The target was a bacterial addiction module toxin of the RelE/StbE family. Its binding site comprised an N-terminal strand and a helical surface, where exposed phenylalanines lay among arginines and glutamates.

Target sequence: MRLRYTPEAFADRERIFEYLRERSPGGARSVMASIRDAAKLLQSQPYSGYKTDDSDVRIKFITRYPYKVFYRVRDDVVEIVHIRHTSRRPLR

The starting design was a helical minibinder of 90 residues: MSKKDREELEDFLERFEEMAEDQADLDEDEDPEKSFNRILKISQRLIKKLKKKIPGAEPILKKRIKKAFKKFLKEVKARIAARKAKKAAQ

This is the structural model for those sequences.
């Protein structure tokens, strides 16, 4: 399937990188790589994420890090719509 | 330009290039330039921030984004060719 990022997902990813880079540049790069790997996995396994109350939005959890990817499948496109920390505290 | 600034710029460019590569699966009737410009548009706010934050970033960003487009176009063409070859074998 084709992969797309919404403007919101891009902003989320960059906000996470900025937060992590100040604390651990190597850790930030590892998290970014893990998000990319999850997005690529969703291209081959688009329905592997958990369903949400929104019928077309699913959640894929990142294996090694406390992040989750919100995405939807429309036609032949996997669209990444948000990337969030699994905790309830906001990222800066 | 400081070492920290160079690292920040390179980290962004790597993520930008990877994101473009991962979105290089286009239909045959899709315009690769239009598709790359959409990817660039979603990145424009951060690119503008980097140009303001890091003196000397603009010529580096301009050169690397141009190179990223050439690589994207090559990747799009290669994936279309691979799909055509696979379809012809069926």
């Amino acid at each position: 399937m084709r992969l797309r990022y919404t403007p919101e997902a891009f902003a989320d990813r960059e906000r996470i990188f900025e937060y992590l880079r100040e604390r651990s540049p190597g850790g930030a790069r590892s998290v970014m790589a893990s998000i990319r790997d999850a997005a690529k996995l969703l291209q081959s396994q688009p329905y592997s994420g958990y369903k949400t109350d929104d019928s077309d939005v699913r959640i894929k959890f990142i294996t090694r890090y406390p992040y989750k990817v919100f995405y939807r499948v429309r036609d032949d496109v996997v669209e990444i719509v948000h990337i969030r920390h699994t905790s309830r505290r906001p990222l800066r | 330009m400081s070492k920290k600034d160079r690292e920040e710029l390179e980290d962004f460019l790597e993520r930008f290039e990877e994101m473009a590569e991962d979105q290089a699966d286009l239909d045959e009737d899709e315009d690769p330039e239009k598709s790359f410009n959409r990817i660039l548009k979603i990145s424009q706010r951060l690119i503008k921030k980097l140009k303001k934050k890091i003196p000397g970033a603009e010529p580096i960003l301009k050169k690397r984004i141009k190179k990223a487009f050439k690589k994207f176009l090559k990747e799009v063409k290669a994936r279309i060719a691979a799909r055509k070859a696979k379809k012809a074998a069926q």

Every structure and binding outcome described here was computed, not measured. Each variant was made from, and compared with, the best design up to that point, called the reference.

## Glu30Lys

Changing glutamate 30 to lysine was predicted to reduce affinity sharply. This binder loop residue had formed salt bridges with the target's Arg2 and Arg4, whereas lysine found no stable partner and the binder shifted. The two arginines probably repelled the new positive charge.

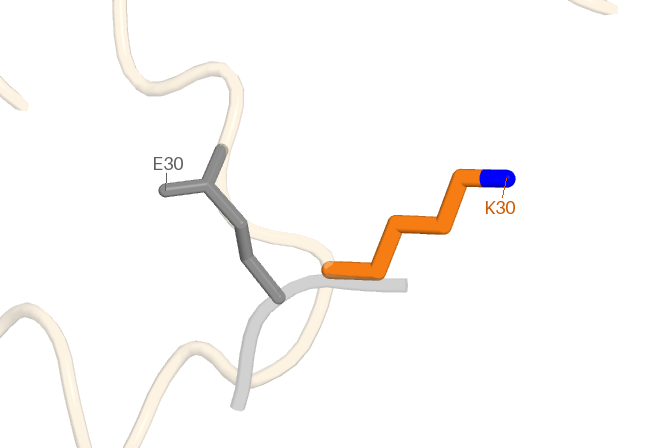
Glutamate 30 to lysine, old binder overlaid on the new pose, with the old side chain gray, the new orange, and no target residue (otherwise blue) near enough to draw. Only one of the repeated predictions is pictured each time, with dashes for its possible hydrogen bonds; the text goes by what most predictions agree on, which may be fewer bonds.

## Gln23Asp

Once glutamine 23 was changed to aspartate, the modelled interaction weakened. On binder helix 1, glutamine had rested against target Arg4 and hydrogen-bonded to the backbone of target Tyr5. Aspartate offered a salt bridge to Arg4 instead, apparently a poor exchange.

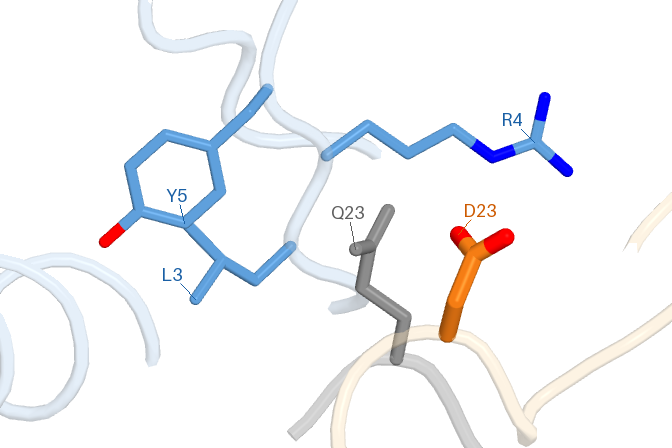
Glutamine 23 to aspartate, with target Leu3, Arg4 and Tyr5.

## Arg38Tyr

Compared with the reference, the binder with arginine 38 changed to tyrosine gained predicted affinity. The helix 2 arginine had held a positive charge near target Arg4. Tyrosine lay against Arg4 and hydrogen-bonded to both it and the target's Tyr5 backbone, so less repulsion and better contact may both have helped. This variant became the reference.

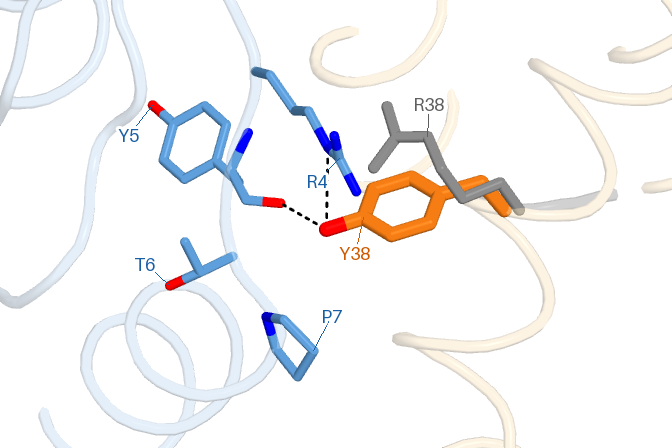
Arginine 38 to tyrosine, with target Arg4, Tyr5, Thr6 and Pro7.

## Ile42Phe

If isoleucine 42 were changed to phenylalanine, the prediction indicated, binding would be severely compromised. From helix 2, isoleucine had nestled against target Pro7 and Phe10. The variant could not be placed reliably on the target, perhaps because the ring was too bulky.

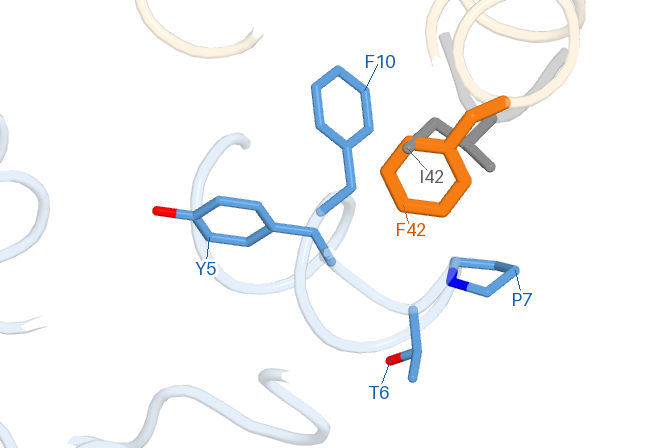
Isoleucine 42 to phenylalanine, with target Tyr5, Thr6, Pro7 and Phe10.

## Leu46Arg

Predicted engagement of the target waned greatly on changing leucine 46 to arginine. The helix 2 leucine had leaned on target Glu14, while arginine paired with target Glu18. Binder Gln23 also lost its hold on the target strand, a cost the new salt bridge apparently did not cover.

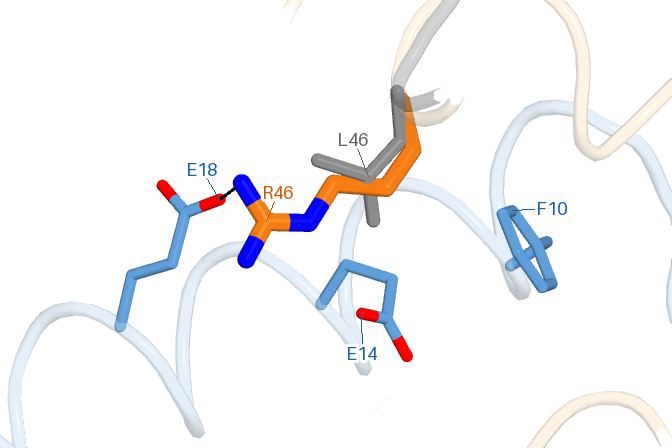
Leucine 46 to arginine, with target Phe10, Glu14 and Glu18.

## Met19Lys

With methionine 19 changed to lysine, the design was expected to bind far more weakly than the reference. The helix 1 methionine had touched target Tyr5 and Phe10, and lysine yielded no dependable complex. Burying a charge against those rings was probably too costly.

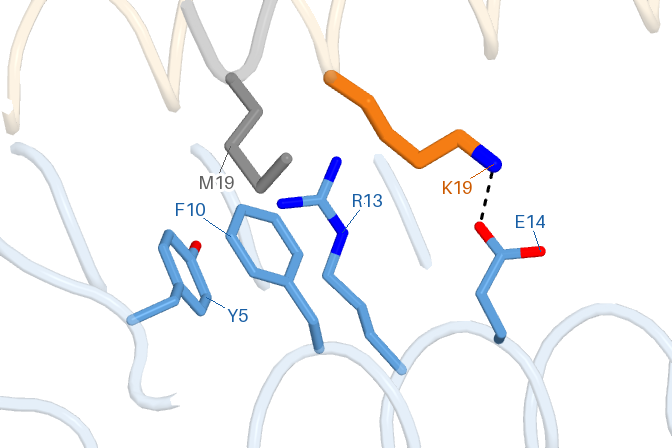
Methionine 19 to lysine, with target Tyr5, Phe10, Arg13 and Glu14.

## Glu18Asn

The substitution of glutamate 18 to asparagine was computed to enhance affinity. This helix 1 position stayed against target Arg36, exchanging a salt bridge for a hydrogen bond, which does not readily explain the gain. Asn18 joined Tyr38 in the reference.

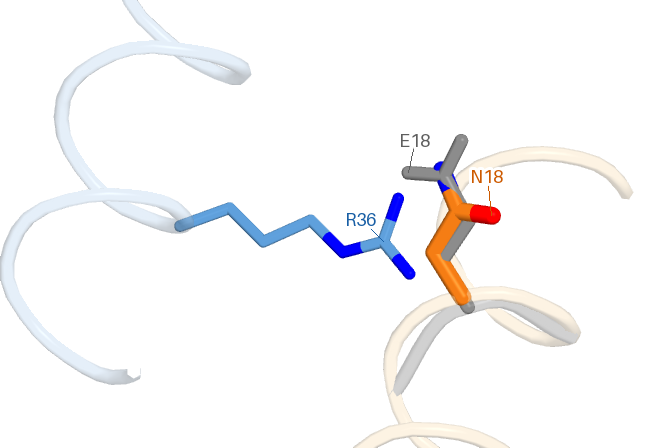
Glutamate 18 to asparagine, with target Arg36.

## Ile42Val

After isoleucine 42 was changed to valine, the predicted interaction weakened. Valine still reached target Pro7 and Phe10, but binder Tyr38 lost its hydrogen bond to target Arg4. Together with the phenylalanine result, this suggested a space suited to isoleucine's size.

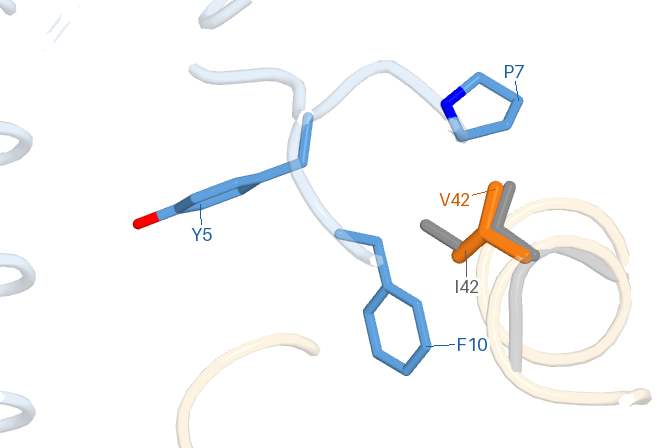
Isoleucine 42 to valine, with target Tyr5, Pro7 and Phe10.

## Tyr38Met

Relative to the reference, changing tyrosine 38 to methionine brought a large loss of predicted affinity. Methionine gave up the hydrogen bonds to target Arg4 and Tyr5 and settled on target Pro7 and Phe10 as the binder moved. Those bonds may have steadied the reference's pose.

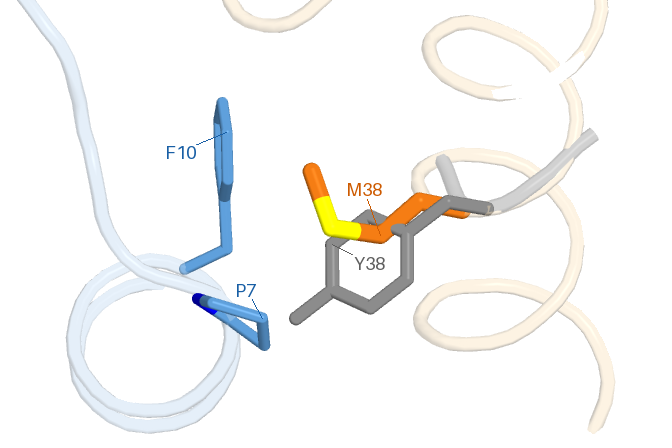
Tyrosine 38 to methionine, old binder overlaid on the new pose, with target Pro7 and Phe10.

## Glu8Leu

Were glutamate 8 changed to leucine, binding would be expected to stay about the same. Either side chain reached from helix 1 to target Arg21, and removing the negative charge near target Glu18 brought no evident benefit. The binder kept Glu8.

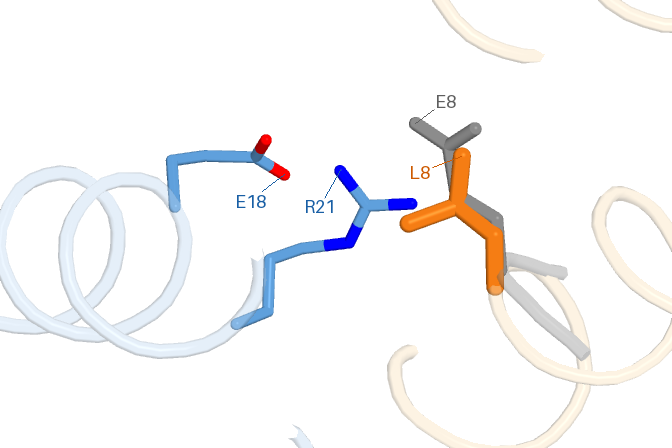
Glutamate 8 to leucine, with target Glu18 and Arg21.

## Ser43Val

Modelled engagement fell steeply on changing serine 43 to valine. Both touched target Phe10 from helix 2, but with valine, binder Met19, Asp22 and Gln23 each lost packing contact. The branched side chain may have crowded Phe10 and disturbed the fit of helix 1.

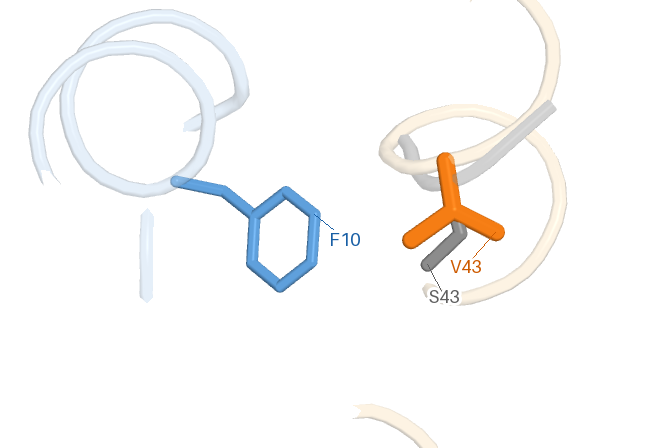
Serine 43 to valine, with target Phe10.

## Arg15Glu

Carrying the substitution of arginine 15 to glutamate, the design was predicted to be a much weaker binder. This helix 1 position switched its salt bridge from target Glu14 to target Arg13, while still touching target Phe17 and Met32. The binder shifted and its Met19 left target Tyr5, possibly because target Glu14 repelled the new acid.

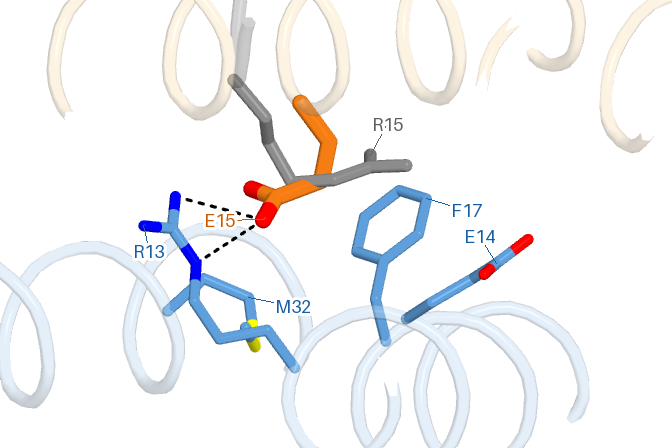
Arginine 15 to glutamate, with target Arg13, Glu14, Phe17 and Met32.

## Glu30Asp

Changing glutamate 30 to aspartate was computed to be roughly neutral for affinity. The shorter acid preserved the salt bridge to target Arg2, suggesting that charge mattered more than length in this loop. The reference retained Glu30.

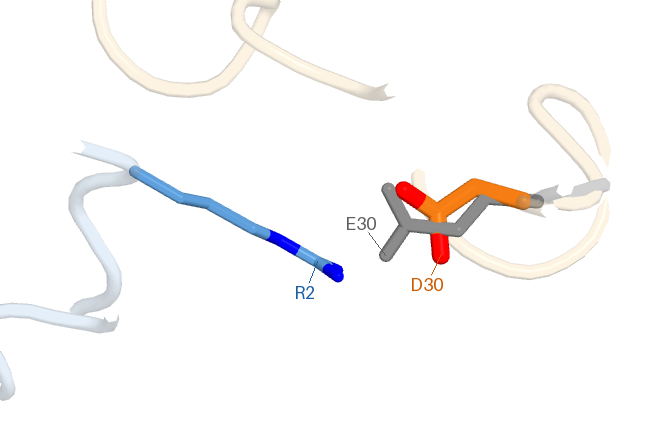
Glutamate 30 to aspartate, with target Arg2.

## Gln23Trp

Once glutamine 23 was changed to tryptophan, the predicted interaction weakened drastically. Glutamine had fitted against target Leu3 and Arg4, whereas the variant had no convincing bound arrangement. There was probably too little room for an indole beside the strand.

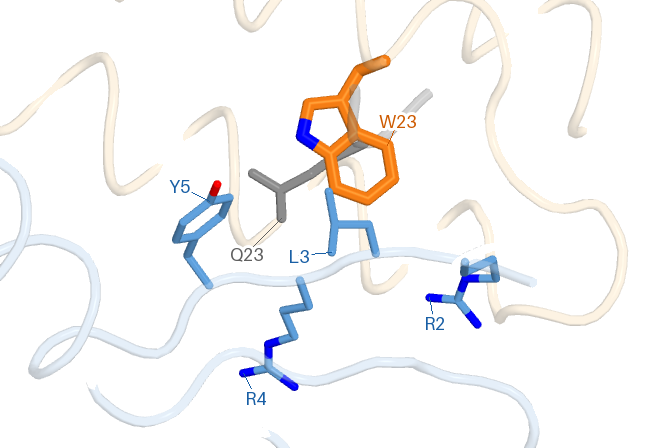
Glutamine 23 to tryptophan, overlaid on the earlier pose, with target Arg2 through Tyr5.

## Arg15His

Against the reference, the binder with arginine 15 changed to histidine showed higher predicted affinity. Histidine stayed on target Phe17 and replaced the salt bridge to target Glu14 with a hydrogen bond. Being mostly neutral, it plausibly eased repulsion from target Arg13. The binder also repositioned, bringing its Phe12 onto target Phe17 and its Met19 onto target Arg13 and Glu14. His15 was carried forward.

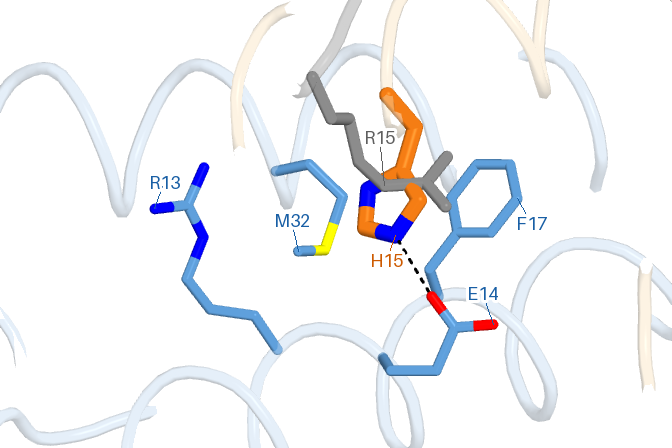
Arginine 15 to histidine, with target Arg13, Glu14, Phe17 and Met32.

## Tyr38Glu

If tyrosine 38 were changed to glutamate, predicted binding would be essentially untouched. In the shifted pose, tyrosine had rested on target Pro7 and hydrogen-bonded to its backbone. Glutamate made no lasting contact, though binder Ser43 gained a hydrogen bond to target Glu14. Tyrosine seemed less important in this arrangement, but it was kept.

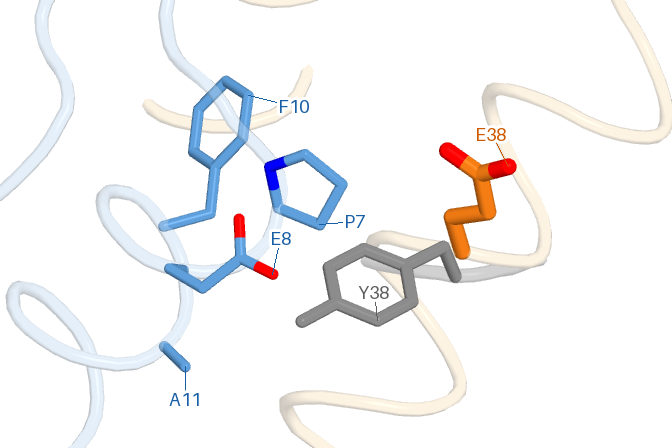
Tyrosine 38 to glutamate, with target Pro7, Glu8, Phe10 and Ala11.

## Arg45Gln

Computed engagement dropped sharply on changing arginine 45 to glutamine. Arginine had linked helix 2 to target Glu18 through a salt bridge, while the shorter, neutral glutamine had no consistent partner. That charge pair probably helped anchor the helix.

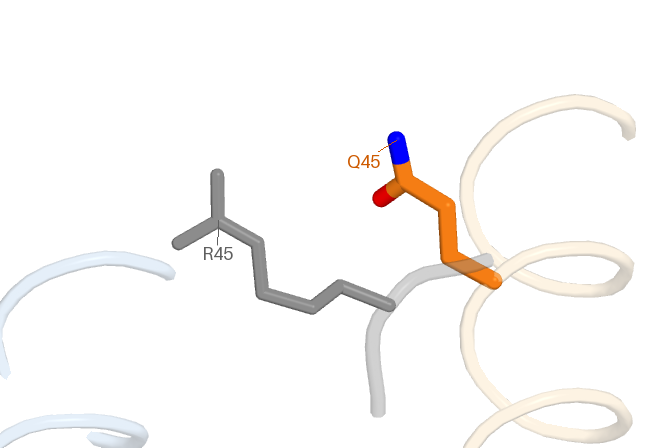
Arginine 45 to glutamine, old binder overlaid on the new pose, with no target residue near enough to draw.

## Ile39Trp

With isoleucine 39 changed to tryptophan, the design was expected to bind far more weakly. Both met target Phe10 from helix 2, but in the variant, binder His15 and Met19 lost contacts with target Glu14. The large ring may have displaced helix 1.

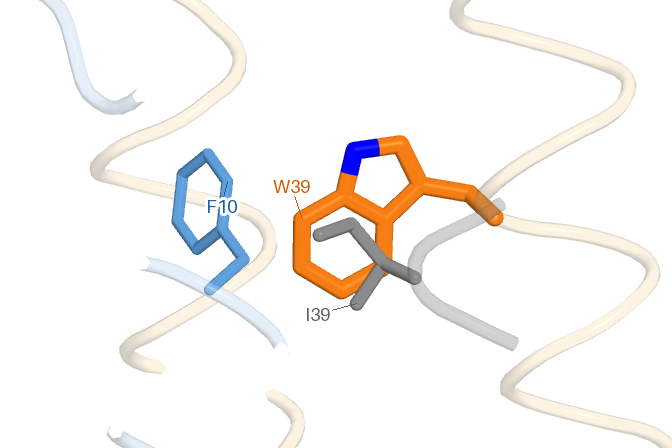
Isoleucine 39 to tryptophan, with target Phe10.

## Ile39Tyr

The substitution of isoleucine 39 to tyrosine was predicted to reduce affinity. Contact with target Phe10 persisted, but binder Asp22 left that ring and binder Asp25 lost its salt bridge to target Arg2, despite new hydrogen bonds along the strand. As with tryptophan, aromatic bulk seemed to unsettle the interface.

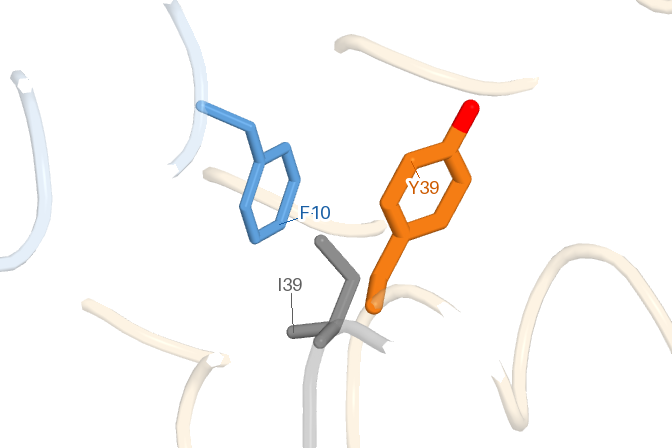
Isoleucine 39 to tyrosine, with target Phe10.

## What the predictions favored

The best design combined arginine 15 to histidine, glutamate 18 to asparagine and arginine 38 to tyrosine, and its predicted binding was far better than the starting design's.

Its sequence: MSKKDREELEDFLEHFENMAEDQADLDEDEDPEKSFNYILKISQRLIKKLKKKIPGAEPILKKRIKKAFKKFLKEVKARIAARKAKKAAQ

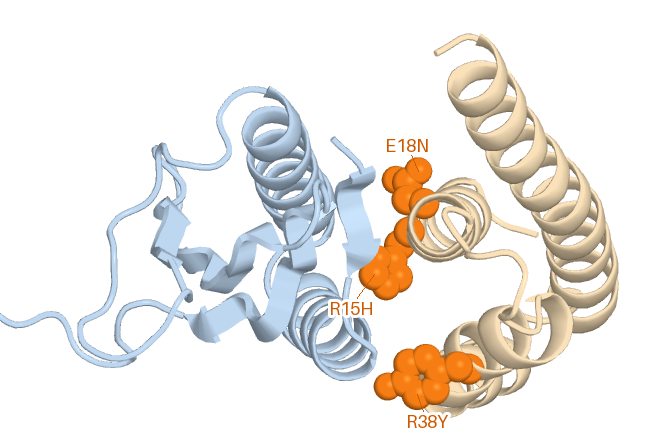
The final complex, target pale blue and binder pale orange, with side chains that differ from the start as orange spheres.

The predictions favored closely fitted, nonaromatic side chains around target Phe10: Met19, Ile39 and Ile42 on the binder, with a small serine at 43. Target Phe17 was covered by binder Phe12, His15 and Leu46. Uncharged polar residues did best at binder positions 15, 18 and 23, as histidine, asparagine and glutamine. At position 38, tyrosine was preferred to arginine or methionine, though glutamate matched it in the final pose.

Around this core, the predictions favored complementary charges, with an acidic binder loop facing target Arg2 and Arg4, and binder Arg45 facing target Glu18. The binder changes to avoid were positive charge at 19, 30 or 46, an acid at 15 or 23, loss of the charge at 45, valine at 42 or 43, and aromatic bulk at 23, 39 or 42.